# Nanobody interface with a DUF4926 domain-containing protein

Target, a DUF4926 domain-containing protein: MDERFLVELTYKGEVLKYDAEVRNYGYVQKVAVDIDGLLVQFEPDEEGCYRALISPEQVNSKDNKLEIGLLQAIAQKLESLQP

Starting nanobody, numbered sequentially along the chain: QVQLVESGGGLVQPGGSLRLSCAASGFTLSPDNVMFMGWFRQAPGQGLEAVAAILIAGDSTYYADSVKGRFTISRDNSKNTLYLQMNSLRAEDTAVYYCAATLGGVSLDPELFDYWGQGTLVTVSS

Predicted complex (target, then binder):
């Protein structure tokens, strides 16, 4: 079973594709998604809803484009792919 | 302990404006504490809907399509306060509006928000 996969979604009329990798930390599983060079971890809750884990460095970087709607769309796609 | 207290709701005619405030205590609105805050609303007989959200450390905002161009989310970090300016109000904006916050990451799912205010009622009626 391949732990790497492609997240493909349509957002604002564009088809977007991002490389993703499942990462296991004991009883906690996270999904790392490469958003155009920005690696963002998504963490599920007990009900399988994903949230993007954003560091202060990522938020304060003016070169990083953090679009909340895109992060939510990716989270919703991950929820639809749950194992 | 974190507390959120909303204010500014009330009765307004269609086309009118209101400004909601959400005073936070127990946490400092700071870029070093990645905090995601937003406004949710619940109309009678409906579920919670994300209206607007902001990532406190940056300029990133979110607006539901139904409020884009009419509502503006903002904050004043020196007052630990989040605002929602609501212009061109319509009857369908009638709802209880809740301020919510989380430190755990970015999501628009209300179940992922750790802290909630008590809600403030906005009624848009002739």
């Amino acid at each position: 079973m391949d732990e790497r996969f492609l997240v493909e979604l349509t957002y604002k009329g564009e088809v977007l594709k991002y490389d993703a990798e499942v990462r296991n930390y004991g009883y906690v599983q996270k999904v790392a998604v490469d958003i155009d060079g920005l690696l963002v971890q998504f963490e599920p809750d007990e009900e399988g809803c994903y949230r993007a884990l954003i560091s202060p460095e990522q938020v304060n970087s003016k070169d990083n484009k953090l679009e909340i709607g895109l992060l939510q769309a990716i989270a919703q796609k991950l929820e639809s792919l749950q194992p | 302990q974190v507390q959120l207290v909303e204010s500014g709701g009330g009765l307004v005619q269609p086309g009118g404006s209101l400004r909601l405030s959400c005073a936070a205590s127990g946490f400092t609105l700071s870029p070093d504490n990645v905090m995601f805050m937003g406004w949710f609303r619940q109309a009678p007989g409906q579920g919670l809907e994300a209206v607007a959200a902001i990532l406190i450390a940056g300029d990133s905002t979110y607006y539901a399509d139904s409020v884009k161009g009419r509502f503006t989310i903002s904050r004043d970090n020196s007052k630990n306060t989040l605002y929602l300016q609501m212009n061109s109000l319509r009857a369908e904006d009638t709802a209880v509006y809740y301020c919510a916050a989380t430190l755990g990451g970015v999501s628009l799912d209300p179940e992922l928000f750790d802290y909630w205010g008590q809600g403030t009622l906005v009624t848009v009626s002739s």

All structures and binding outcomes here are computed predictions, and none is measured in an assay.

## CDR2 and CDR3 around target V59 and I68

For the L55F mutant, predicted affinity declines relative to the starting nanobody, which remains the template (the best design so far). Binder L55, in CDR2, rests against target V59. Phenylalanine is also hydrophobic but is larger and flatter, so it may fit less well. The mutant cannot be placed reliably on the target, leaving its contacts unknown.

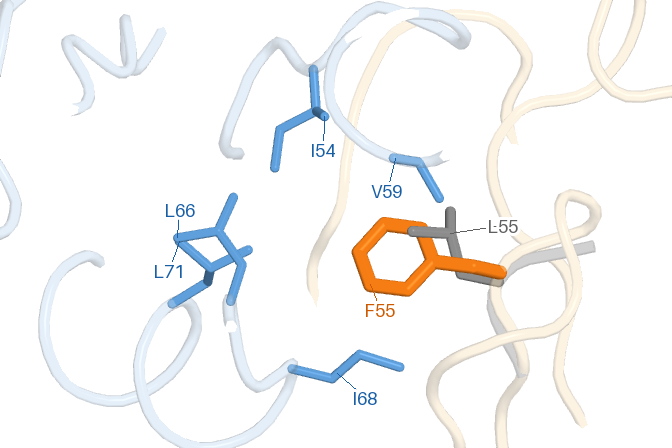
L55F, with the old side chain in gray, the new one in orange and target I54, V59, L66, I68 and L71 in blue. Each close-up shows one of several predicted models, with close polar atoms joined by dashes; the text follows the consensus of the predictions, so the two can differ.

Grafting L55W onto the template greatly loosens its predicted grip on the target. Again the leucine's contact with target V59 gives way to an uncertain binding mode. The bigger ring fares worse than phenylalanine, which suggests that room at this position is limited.

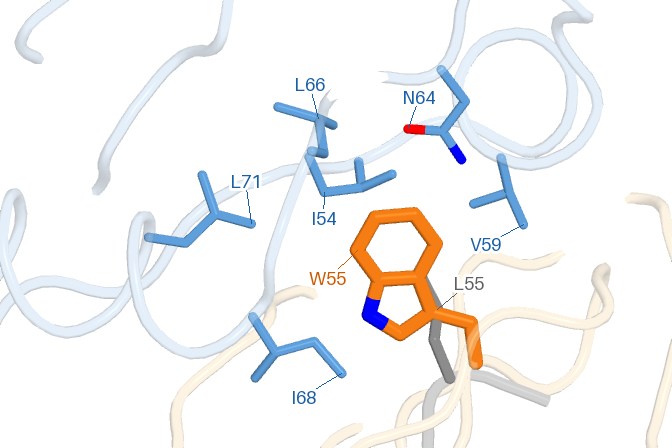
L55W beside target I54, V59, L66 and I68.

The L108Y mutation severely compromises predicted affinity. In CDR3, binder L108 lies against target I68 and Q72, and its backbone hydrogen-bonds to that glutamine. No dependable complex emerges with tyrosine, whose rigid ring may not fit where the branched leucine does.

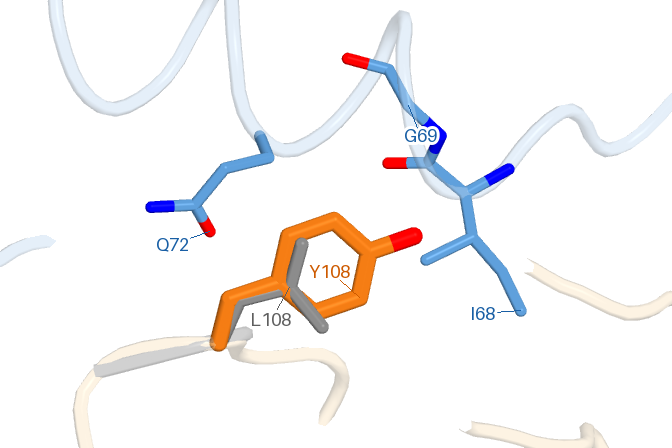
L108Y laid onto the template's pose, near target I68, G69 and Q72.

For A57V+T61S+V106F, computed affinity declines steeply. In the template, binder A57 only grazes target V59 and N60, as binder T61 does target I68. Binder V106 is much more engaged, pairing its backbone with target A52 and nestling among target I54, I68 and L71. Crowding of this hydrophobic patch is a plausible cause, but the mutant has no trustworthy placement and the mutations are not tested separately.

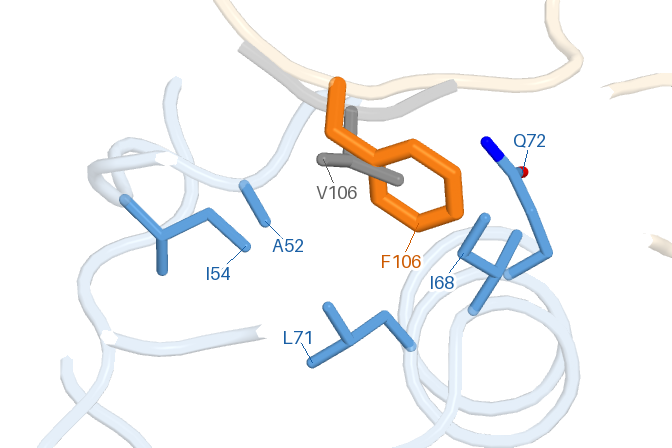
V106F among target A52, I54, I68 and L71.

## CDR3 along target E43 to R51 and the Q72 helix

Grafting L112W onto the template improves its modelled grip. Binder L112 touches target D45, C49 and R51. Tryptophan keeps those contacts, extends to target E43, P44 and Y50, and hydrogen-bonds to the backbone of target C49. Binder L55 also gains contact with target I54. The indole probably suits these strands because it combines a broad face with an NH donor. L112W is carried forward.

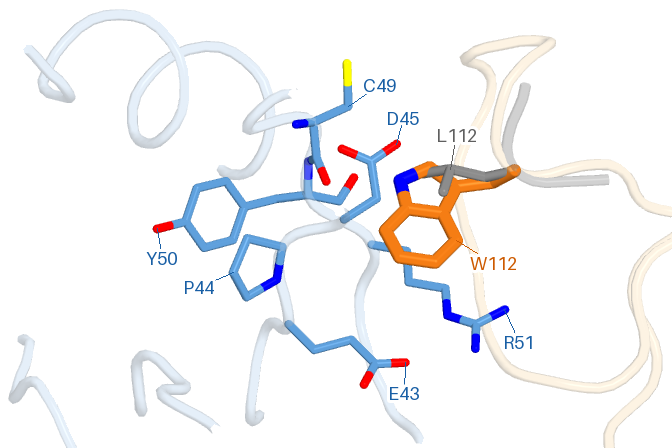
L112W with target E43, P44, D45, C49, Y50 and R51.

The G105Q+L108N+D109H mutations compromise predicted affinity. Binder Q105 hydrogen-bonds to target R51, which glycine only brushed, and binder H109 meets target C49 and hydrogen-bonds to target E79. However, binder N108 gives up the leucine's contact with target I68 and its backbone bond to target Q72, while binder L55 and V106 lose target I54. The new polar bonds apparently do not repay the lost hydrophobic contact.

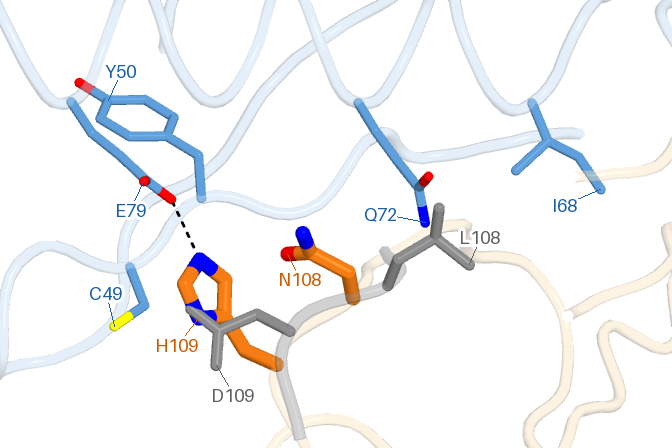
D109H and L108N near target C49, I68, Q72 and E79.

For Y62L+G105A+W112M, expected affinity declines. Binder L62 still reaches target I68, and binder A105 settles against target R51. Methionine at binder position 112 retains only target D45 and R51, and it cannot donate the indole's hydrogen bond. Binder V106 also loses target I54, and binder L108 loses target I68, so the cost may be spread across CDR3.

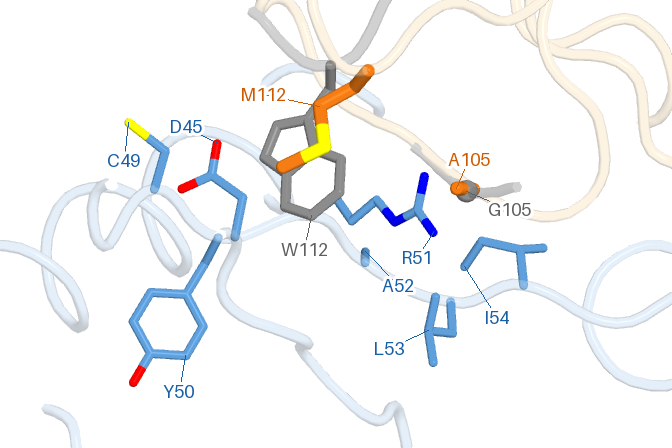
W112M and G105A near target D45, C49, R51 and A52.

Putting Y62T+L108F+E111D on the template loosens its predicted grip sharply. Binder T62 keeps contact with target I68, and binder D111 stays close to the like charges of target D45 and E47. Binder F108 still touches target I68 and Q72 but lacks the backbone bond to the latter, and binder V106 loses target I54 and I68. A ring at position 108 may lever the loop away, which would agree with L108Y.

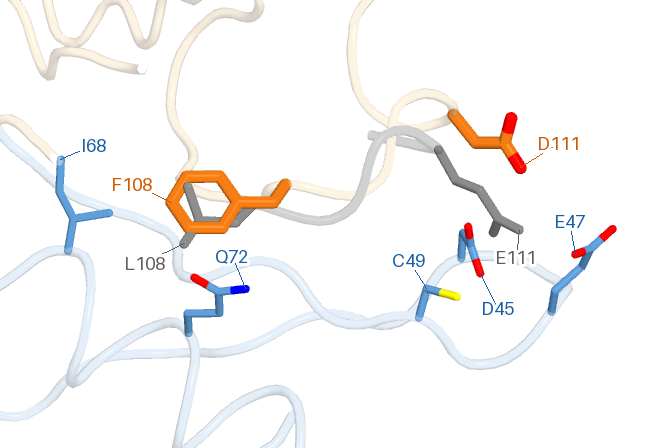
L108F and E111D with target D45, E47, I68 and Q72.

The A57D+G105F+S107D mutations heavily compromise computed affinity. In the template, binder A57 leans on target V59, binder S107 lies against target R51, and binder G105 skims target R51 and A52. The mutant's position on the target is too uncertain for contacts to explain the result. A charge beside a valine and a ring in place of glycine are both possible liabilities.

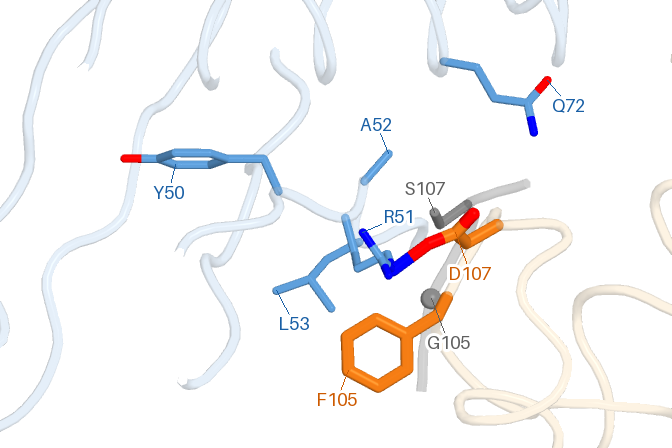
S107D and G105F near target Y50, R51, A52 and L53.

## CDR2 at target V59 to L66

For the G58H mutant, predicted affinity improves. Binder G58 hardly reaches target V59 and N60, whereas histidine sits against target V59 and L66 and hydrogen-bonds to the backbone of target S61 and N64. Elsewhere, binder V34 gains target V59, binder L55 trades target I54 for L66, and binder G104 pairs its backbone with target I54. The imidazole seems to fill unused space while offering polar atoms to the target's main chain. G58H joins L112W in the template.

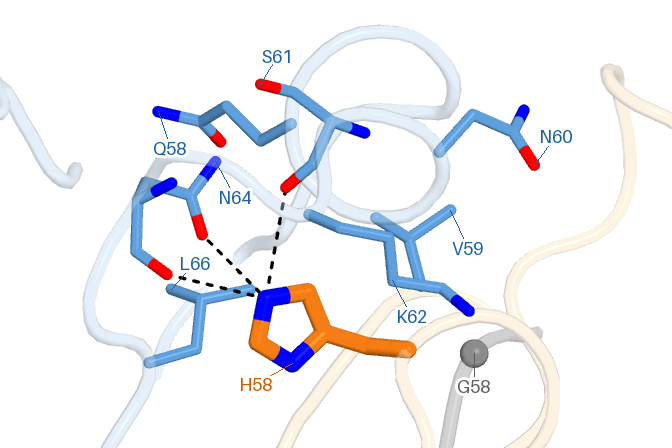
G58H beside target V59, N60, S61, N64 and L66.

Grafting H58G+T102L+W112F onto this template loosens its modelled grip. Glycine at binder position 58 forfeits the histidine's hydrogen bonds, and binder L102 cannot make the threonine's bond to target R51. Binder F112 stays on the strands but loses target E43, P44 and the bond to target C49. Each mutation removes hydrogen bonding, so any of them could contribute.

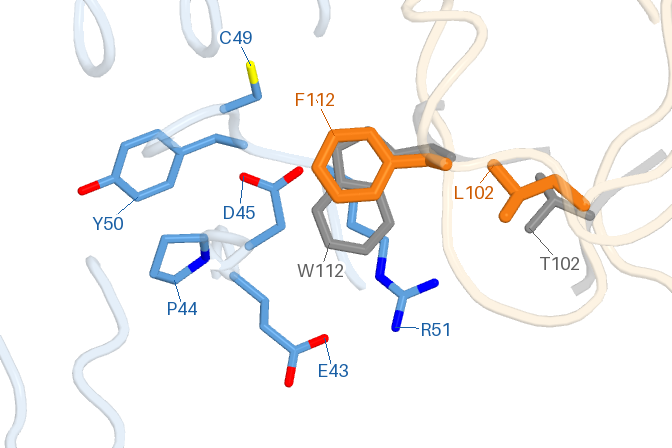
W112F and T102L with target E43, P44, C49 and R51.

## CDR3 around target R51 and E79, with CDR1 and CDR2

The G104E mutation compromises predicted affinity. The binder's new glutamate forms a salt bridge with target R51, and its backbone bond moves from target I54 to that arginine. Binder L55 gains target I68, but binder V34 in CDR1 loses target I54, P56 and V59. Charged groups must shed water to pair up, so the bridge may be worth less than the hydrophobic contacts given up.

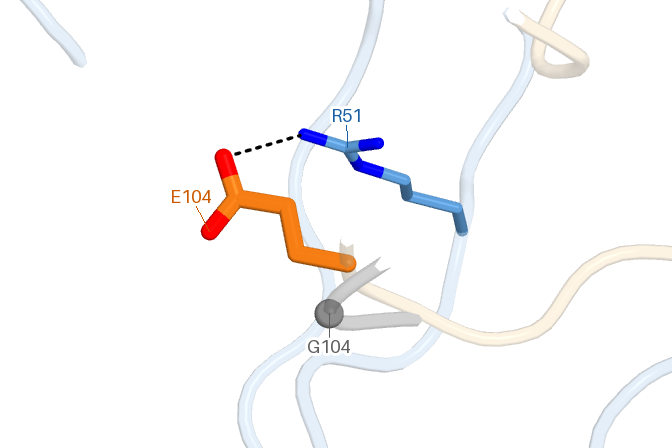
G104E beside target R51.

For F36L+G104E+D109Y, computed affinity improves. Binder D109 sat near the like charge of target E79; tyrosine instead hydrogen-bonds to it and lays its ring against target C49, Y50 and Q72. Binder L36 keeps the phenylalanine's contact with target I68. Binder E104 bonds to target R51 through its backbone, without the salt bridge, and binder V34 again loses its contacts. Binder H58 now touches target N60 and bonds to the backbone of target V59.

Since G104E alone is unfavorable, replacing repulsion with a hydrogen bond at position 109 is an attractive explanation, but no mutant isolates D109Y or F36L. All three mutations enter the template.

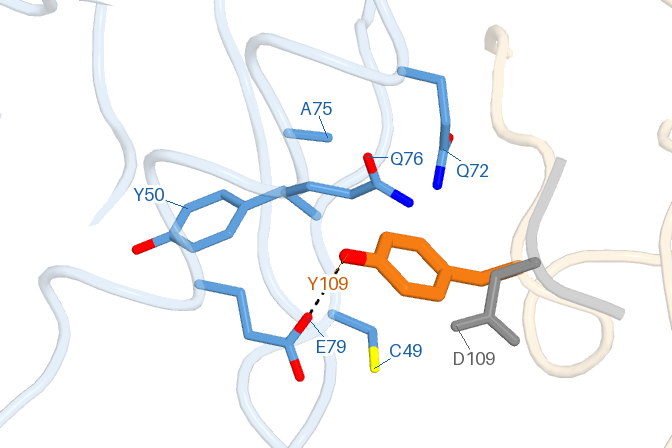
D109Y with target C49, Y50, Q72 and E79.

Introducing W112F alone loosens the template's predicted grip. Phenylalanine covers target D45, C49, Y50 and R51, but misses target E43 and P44 and has no donor for the backbone of target C49. Binder Y109 also loses target Y50, and binder H58 loses target N60. An aromatic ring seems insufficient here without the indole's reach and NH group.

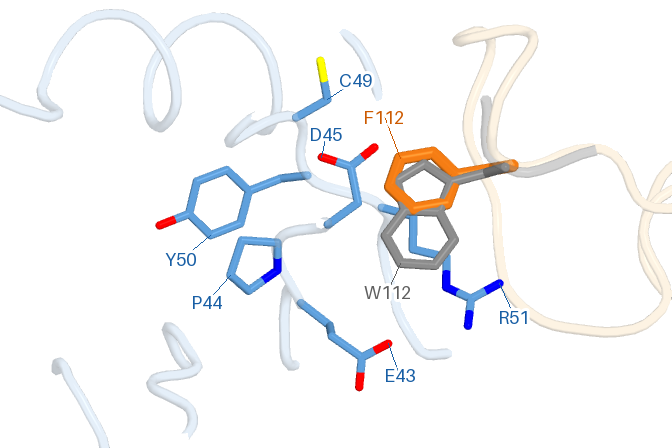
W112F with target E43, P44, D45, C49, Y50 and R51.

The G105W mutation greatly compromises expected affinity. Where glycine just brushed target A52, tryptophan presses against target R51 and L53. In exchange, binder E104 loses its backbone bond to target R51, binder W112 loses target E43, and binder H58 loses target N60. The added bulk probably disturbs the seating of the loop, despite making contacts of its own.

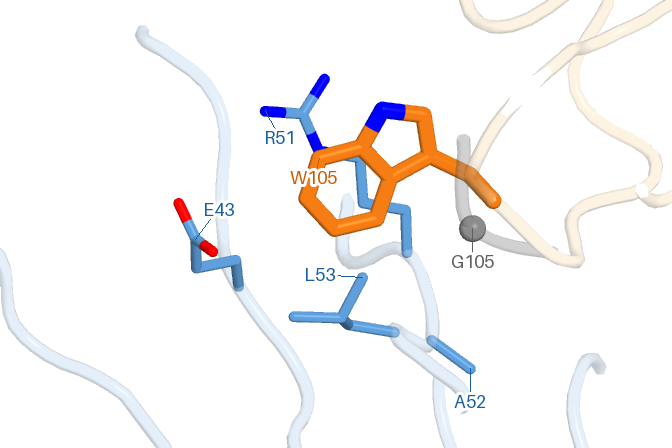
G105W near target E43, R51, A52 and L53.

For M35Q+H58G+W112F, predicted affinity declines. In CDR1, binder Q35 exchanges the methionine's contact with target P56 for a hydrogen bond to the backbone of target I54. Binder G58 has only faint contact with target V59 and N60, and binder F112 again lacks the bond to target C49. The single mutants at positions 58 and 112 both point in this direction, so the effect of M35Q remains unknown.

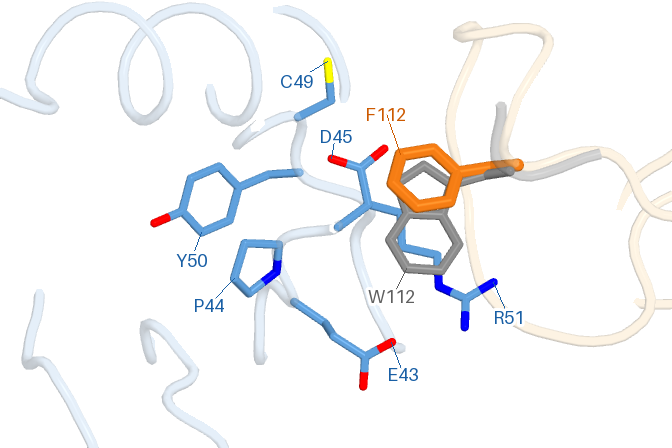
W112F in M35Q+H58G+W112F, near target D45, C49, Y50 and R51.

## The whole interface

The best design carries F36L+G58H+G104E+D109Y+L112W. It is predicted to bind far better than the starting nanobody, and its interface is modelled with confidence.

Its sequence is: QVQLVESGGGLVQPGGSLRLSCAASGFTLSPDNVMLMGWFRQAPGQGLEAVAAILIAHDSTYYADSVKGRFTISRDNSKNTLYLQMNSLRAEDTAVYYCAATLEGVSLYPEWFDYWGQGTLVTVSS

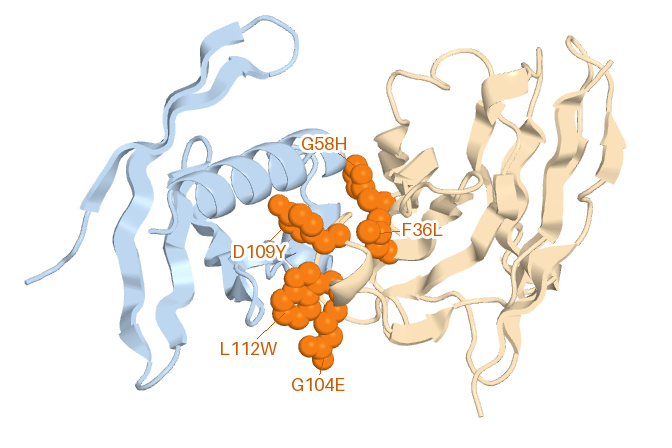
The final complex, with the target in pale blue, the binder in pale orange and side chains that differ from the start as orange spheres.

The predictions favor aliphatic side chains of moderate size on the hydrophobic patch formed by target I54, I68 and L71. Binder L55, V106 and L108 supply them, with L36 and Y62 also resting on target I68. Backbone bonds from binder V106 to target A52 and from binder L108 to target Q72 appear to hold CDR3 in place.

Around that patch, they favor rings that can also hydrogen-bond: tryptophan at binder position 112 across the target's strands, and histidine at 58 beside target V59. Tyrosine at 109, facing target E79, fits the same theme, although its support comes only from a combined mutant.

They argue against aromatic residues at binder positions 55 and 108, bulk at 105, smaller side chains at 58 or 112, and G104E on its own. Combined mutants also cast doubt on phenylalanine at 106 and asparagine at 108. A new salt bridge or hydrogen bond does not by itself raise predicted affinity, so it should be weighed against the contacts lost elsewhere.